# Substitutions in a minibinder against a transglycosylase

Target transglycosylase: MTDLVKCDRCGTPFSIQTAGIRSTWSGDYMVQYFTCPGCHHRYQILTTDTELRQTVQQHKKIAAKIRMGKSKNFRPGTLKKYQAEMEKLEAEQKKRRDELMDKGNEILAQLGEE

Starting 82-residue minibinder: SKKEIDRDLMIQVRAEVRKKAKKALKLKRKAKGDSPKARFALSMYNAVFDEMGEMVDFYTLQLGDPKFKKEMEDILEEVDAQ

Predicted starting complex, target first:
């Protein structure tokens, strides 16, 4: 953490710790962002909806199965099955995250200045 | 830049995950046995471990860095194995 982030719009150097991570809700959407202290542009970190947030519980369950499989020496085929389920879920999460990016930008634009 | 933002986020998430890991390990040690205090400590451990997992899941998804993802998952695995 010795280097500062430079704002792409105004060049102001800052750290995200100092700027602070903020959240805003719009219906089922939650947008995490931070604000440049120089020009006040809002930078989206992540936008989630109810569907994406529910996948976190699914991810936790599959991760637990993978950990149990490693500790109890499940057969390689069984462990590979859980790992394949995890890869599929993570791909679906990434796709949904990418789909929500534009909605998050719309929500941040509706907040207006400051 | 995006790379600078991601590095800053990784530093912050790593620090918080390690902090929660220390708390979880303390609770896990107190959760031994059948006493009411041990059962309470176990429930608190589960809550802290859930918070760790959710944080790891969301930020590794956002960051898309395989080395960081492995590092965070190794911390979860270490805590779970103790």
């Amino acid at each position: 953490m010795t280097d500062l982030v430079k704002c792409d719009r105004c060049g102001t150097p800052f750290s995200i710790q100092t700027a602070g991570i903020r959240s805003t809700w719009s219906g089922d959407y939650m947008v995490q962002y931070f604000t440049c202290p120089g020009c006040h542009h809002r930078y989206q970190i992540l936008t989630t909806d109810t569907e994406l947030r529910q996948t976190v519980q699914q991810h936790k369950k599959i991760a637990a199965k993978i950990r149990m499989g490693k500790s109890k020496n499940f057969r390689p085929g069984t462990l590979k099955k859980y790992q394949a389920e995890m890869e599929k879920l993570e791909a679906e999460q990434k796709k949904r995250r990418d789909e929500l990016m534009d909605k998050g930008n719309e929500i941040l634009a509706q907040l207006g200045e400051e | 830049s995006k790379k600078e933002i991601d590095r800053d986020l990784m530093i912050q998430v790593r620090a918080e995950v390690r902090k929660k890991a220390k708390k979880a390990l303390k609770l896990k040690r107190k959760a031994k046995g059948d006493s009411p205090k041990a059962r309470f400590a176990l429930s608190m451990y589960n809550a802290v471990f859930d918070e760790m997992g959710e944080m790891v899941d969301f930020y590794t998804l956002q960051l898309g860095d395989p080395k960081f993802k492995k590092e965070m998952e190794d911390i979860l695995e270490e805590v779970d194995a103790q």

The site had several parts. Binder helix 1 lay against target V5, I16, Q17 and F34. Helix 2 crossed target I45, L46 and V56, with H59 and K60 alongside, while helix 3 approached target R67 and E90. All structures and outcomes here were computational predictions, with no experimental testing.

Each trial was built on, and compared with, the best design so far, called the reference. Substitutions always refer to the binder.

## Trial 1: D57->I

Grafting D57->I onto the starting design greatly improved its predicted grip. Aspartate had touched and hydrogen-bonded to target H59; isoleucine gave up that bond but rested against both V56 and H59. Binder Y59 also gained target Q32 and L46, although S1 and F58 lost contacts. Covering nonpolar V56 was probably worth more than the polar interaction. I57 was carried forward.

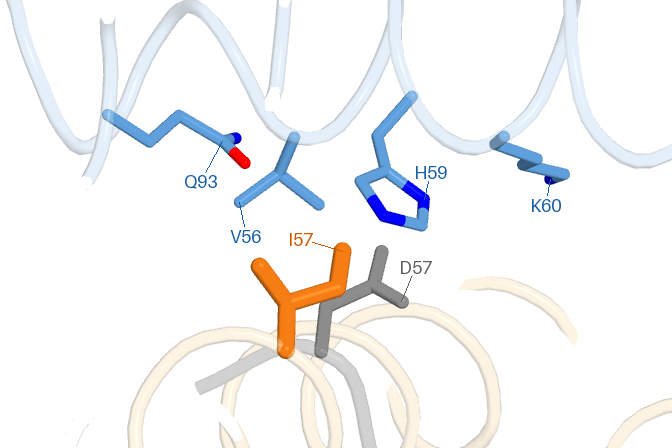
D57->I, with the old side chain in gray, the new one in orange, and target V56, H59, K60 and Q93 in blue. Throughout, dashed lines are the polar contacts of just the one model drawn; the discussion ignores those that don't recur across predictions.

## Trial 2: L9->M and D80->E

Together, L9->M and D80->E hurt predicted binding. Methionine kept leucine's contacts with target I16 and I45 and added I21 and F34. Glutamate preserved the salt bridge to target R67 but no longer lay against it, and binder I5 lost target Y43. Neither substitution could be blamed individually.

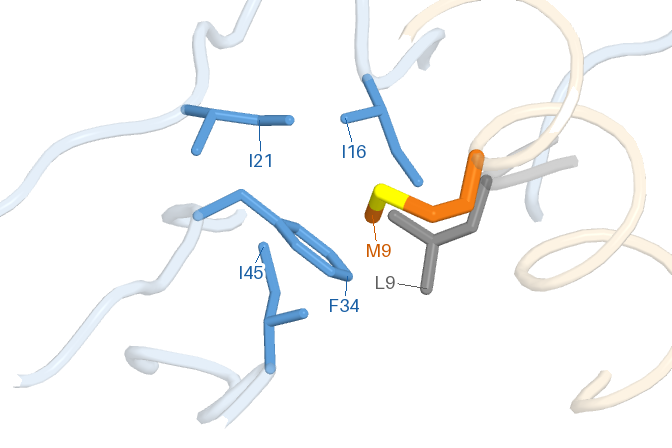
L9->M among target I16, I21, F34 and I45.

## Trial 3: D80->Q

D80->Q seemed not to matter for modelled binding. Neutral glutamine lost the salt bridge and only grazed target R67, suggesting that this charge pair contributed little. The reference kept D80.

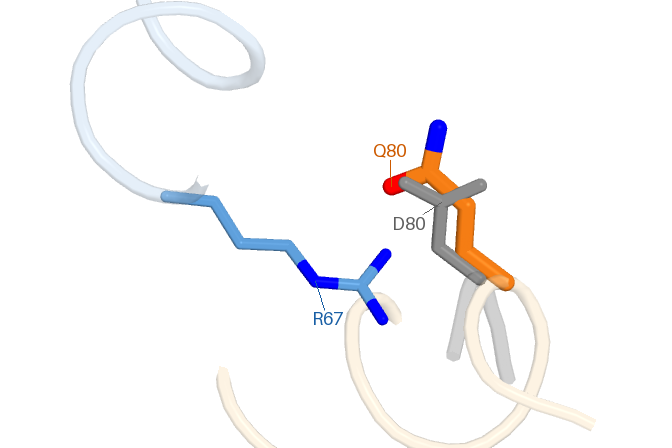
D80->Q beside target R67.

## Trial 4: G53->E

Put simply, G53->E was predicted to make the binder stick more tightly. Glycine had made no consistent contact, whereas glutamate lay along target K60 and formed a salt bridge with R67. Among other shifts, binder E54 gained a salt bridge to target K60. A long acidic side chain plausibly suited this basic patch, and E53 joined the reference.

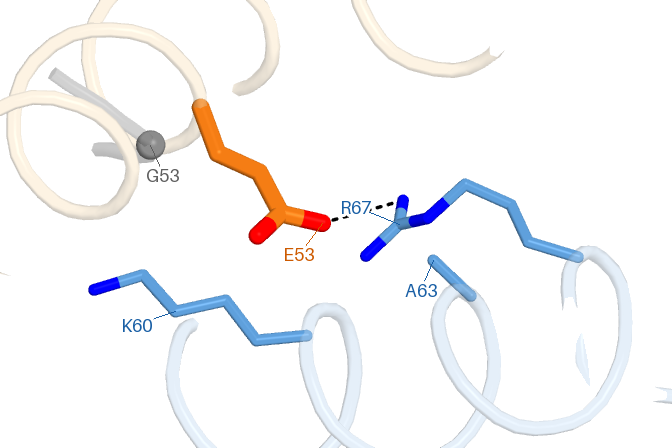
G53->E near target K60, A63 and R67.

## Trial 5: S1->Y

The takeaway for S1->Y was that computed binding deteriorated. Serine's backbone had hydrogen-bonded to target K6 and D8. Tyrosine instead touched target V5 through D8 and bonded to Y43, while binder E4 lost its hold on target V5 and K6. The ring may have cost more in nearby hydrogen bonds than it repaid in packing.

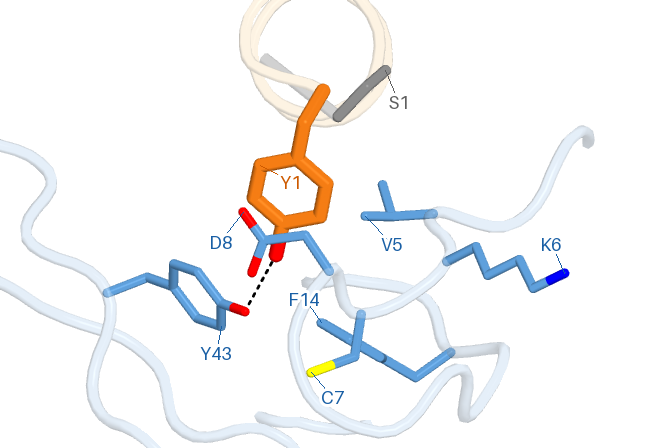
S1->Y with target V5, K6, C7, D8 and Y43.

## Trial 6: E53->Q and I57->D

Introducing E53->Q and I57->D greatly loosened the predicted grip. Glutamine replaced the salt bridge to target R67 with a hydrogen bond, and aspartate abandoned target V56 while bonding to H59 again. Given trial 1, losing isoleucine probably explained much of the drop, though glutamine's share was not isolated.

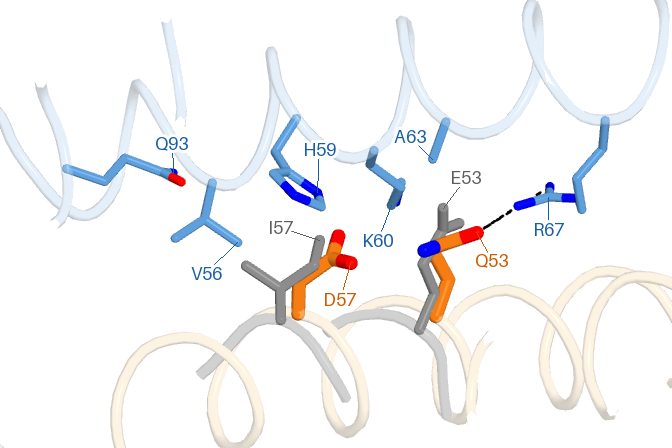
E53->Q and I57->D facing target V56, H59, K60 and R67.

## Trial 7: L9->Y

The L9->Y substitution hurt modelled binding. Leucine had touched target I16, whereas tyrosine met I21 and I45 instead. A bulky ring with a hydroxyl may have fitted this aliphatic patch less well, and L9 stayed.

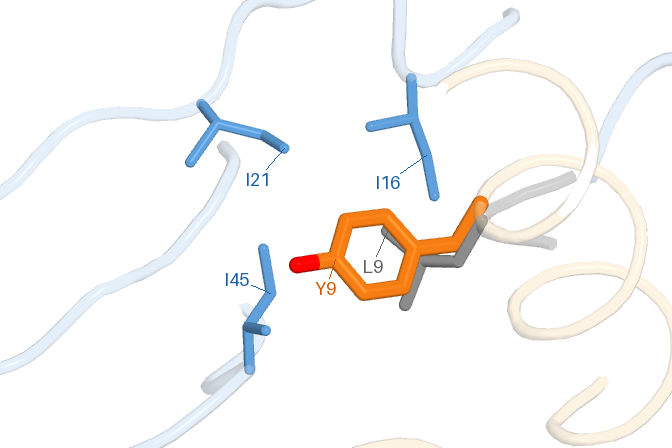
L9->Y among target I16, I21 and I45.

## Trial 8: F58->L and Q62->F

F58->L with Q62->F seemed to help predicted binding. Leucine retained target T48 and V56 but released L46. At binder position 62, glutamine had touched only target I45, while phenylalanine reached L46, T47, L52, R97 and M101. Binder Y59 also picked up target L46. The pair plausibly covered this largely nonpolar surface better, though neither earned the credit alone. Both entered the reference.

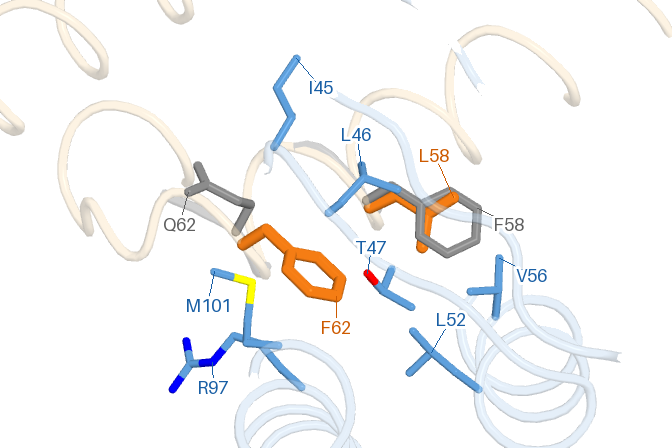
F58->L and Q62->F against target I45, L46, T47, L52, V56, R97 and M101.

## Trial 9: E4->I

With E4->I, the binder was expected to stick much as before. Isoleucine still touched target V5 but lost glutamate's hydrogen bond to the K6 backbone, which was apparently dispensable. The substitution was not kept.

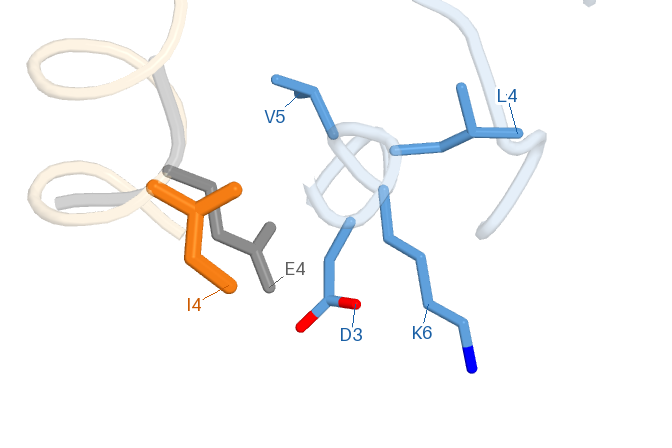
E4->I beside target D3, L4, V5 and K6.

## Trial 10: I57->M

For I57->M, predicted binding deteriorated. Methionine kept target V56 and H59 and added K60, while binder E54 lost its packing against that lysine. Hydrophobicity alone seemed insufficient: compact, branched isoleucine may have fitted better than either flexible methionine or charged aspartate.

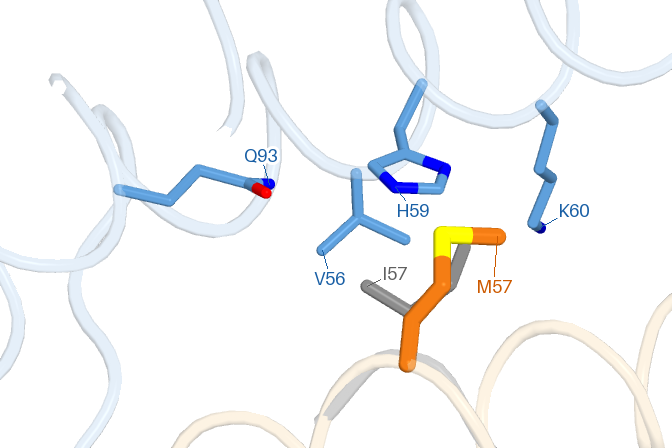
I57->M with target V56, H59, K60 and Q93.

## Trial 11: F49->Q and E53->D

Putting F49->Q and E53->D into the reference loosened its modelled grip. Both positions lost target R67: glutamine made no lasting contact, and aspartate touched only K60. Aspartate was probably too short to preserve the salt bridge, but removing the aromatic ring could also have contributed.

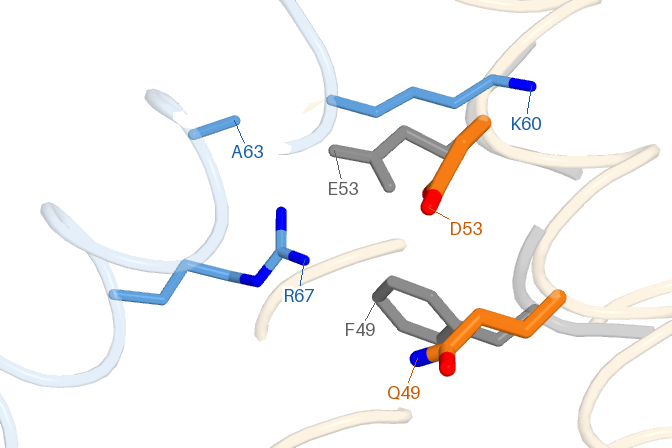
F49->Q and E53->D near target K60, A63 and R67.

## Trial 12: Q12->I

The Q12->I substitution was neutral for predicted binding. Isoleucine kept target Q17 and added I16, which binder L9 also regained. The extra nonpolar contact brought no clear benefit, so Q12 remained.

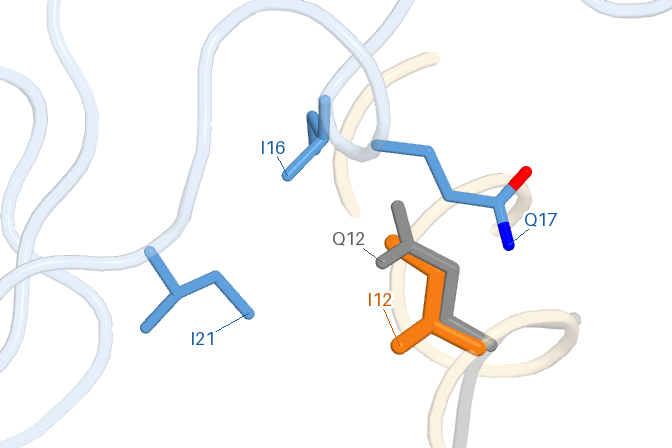
Q12->I beside target I16, Q17 and I21.

## Trial 13: S1->R and L76->F

S1->R with L76->F seemed to hurt computed binding. Arginine bonded to the backbone of target Q44 and I45, replacing serine's links to K6 and D8, and binder E4 lost its bond to target K6. Binder position 76 only brushed target R67 either way. A disturbed N-terminus would fit trial 5, but the substitutions were not separated.

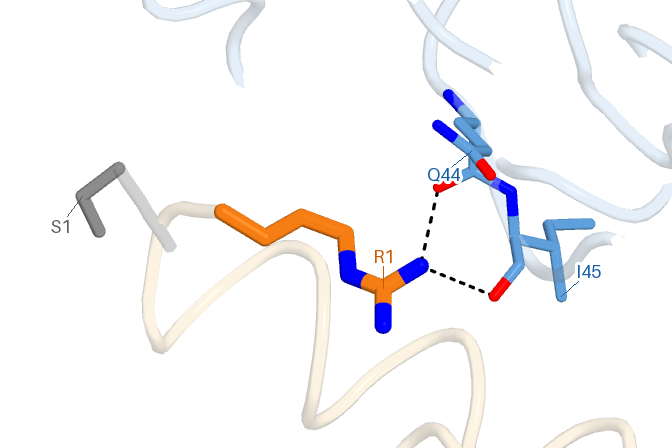
S1->R near target Q44 and I45, with the old binder overlaid on the new pose.

## Trial 14: E4->Y and E54->D

In short, E4->Y and E54->D left the binder sticking about as well in the model. Tyrosine kept target V5 without the K6 hydrogen bond. Aspartate lost packing against target V56 and K60 but preserved the K60 salt bridge, so charge may have mattered more than length there. Neither was retained.

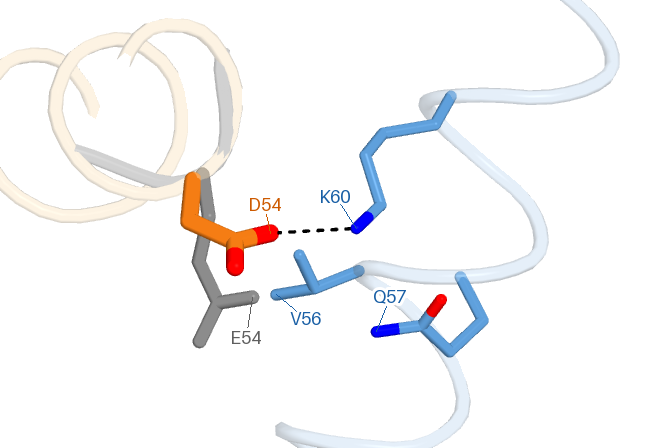
E54->D with target V56, Q57 and K60.

## Trial 15: D8->Q

After D8->Q, predicted binding held steady. Glutamine preserved the contacts with target V5 and I16 and added a hydrogen bond to the D3 backbone. Binder E4 lost its bond to target K6, so gains and losses may have cancelled.

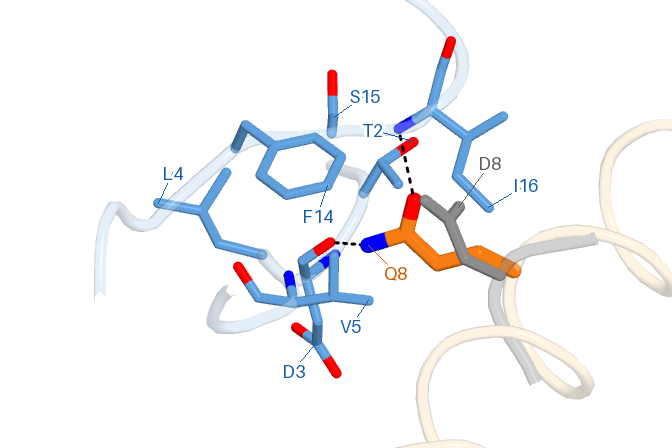
Binder D8->Q near target D3, V5, S15 and I16.

## Trial 16: L58->V

Grafting L58->V onto the reference left its computed grip essentially unchanged. Valine touched target L46 in place of T48 and V56, suggesting that either aliphatic side chain could find useful packing here. L58 stayed.

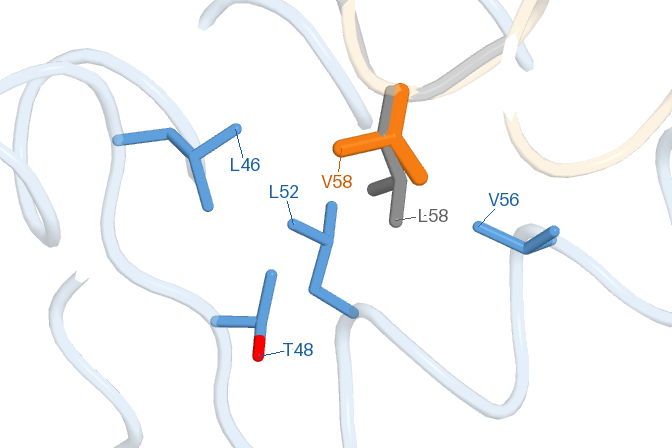
L58->V among target L46, T48, L52 and V56.

## Trial 17: D80->N

The D80->N substitution was neutral for modelled binding. Asparagine stayed against target R67 without the salt bridge, and binder E77 lost its pairing with target K70. As with glutamine earlier, the charge at binder position 80 appeared unnecessary.

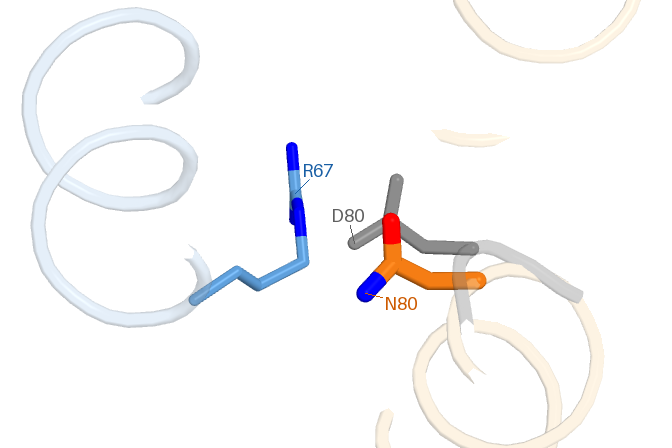
D80->N beside target R67.

## Trial 18: R7->A

R7->A seemed to make no difference to predicted binding. Arginine had only skimmed target D3, and alanine made no persistent contact, so there was probably little to lose.

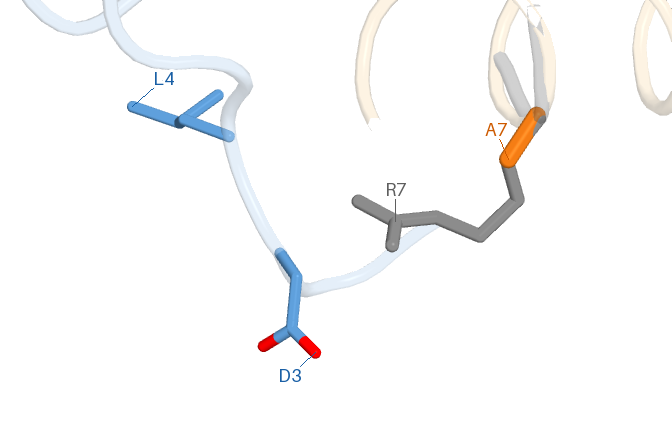
R7->A near target D3 and L4.

## Trial 19: F62->V

Put simply, F62->V was predicted to leave the binder sticking about as tightly. Valine kept target L46 and gained I45 but gave up T47, L52, R97 and M101. The contacts did not explain why that loss was tolerated. The outcome suggested that trial 8's gain did not require a ring here, although the reference kept F62.

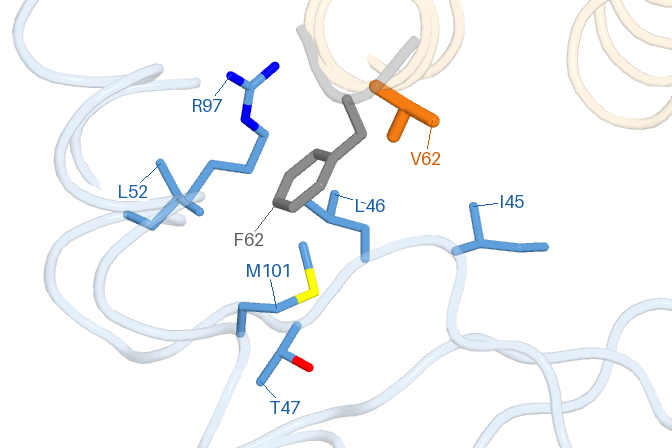
F62->V with target I45, L46, T47, L52, R97 and M101.

## The design with G53->E, D57->I, F58->L and Q62->F

The best design overall came from trial 8. Its predicted binding was far better than the start's, and its interface was modelled with confidence.

Final sequence: SKKEIDRDLMIQVRAEVRKKAKKALKLKRKAKGDSPKARFALSMYNAVFDEMEEMVILYTLFLGDPKFKKEMEDILEEVDAQ

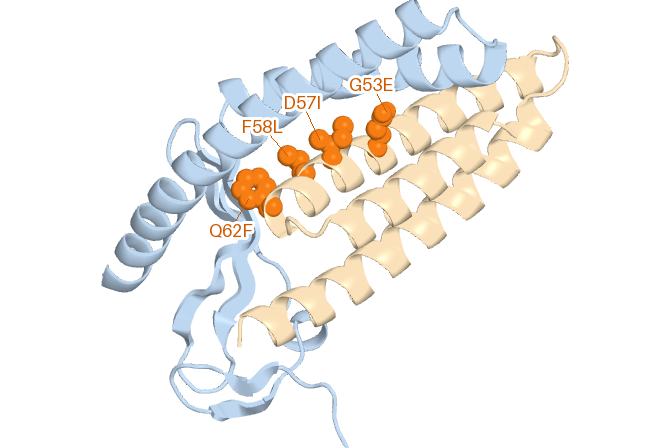
The whole complex, with the target in pale blue, the binder in pale orange, and substituted side chains E53, I57, L58 and F62 as orange spheres.

## What the target wanted from a binder

The predictions favored a helix 2 that combined nonpolar packing with an acidic edge. The clearest preferences were isoleucine at binder position 57, against target V56 and H59, and glutamate at 53, reaching target K60 and R67. Binder F49, D50 and E54 also met that basic patch. Positions 58 and 62 did well with hydrophobic side chains, leucine and phenylalanine, and each separately tolerated valine. Binder I5, Y59 and L61 made broad contacts but were never varied.

The predictions also favored keeping binder S1 and L9, while positions 4, 7, 8, 12 and 80 accepted substitutions without benefit. They disfavored aspartate or methionine at 57 and tyrosine at 1 or 9, along with the paired substitutions that removed the salt bridge from E53 to target R67. Simply touching more of the target was no reliable route to better predicted binding.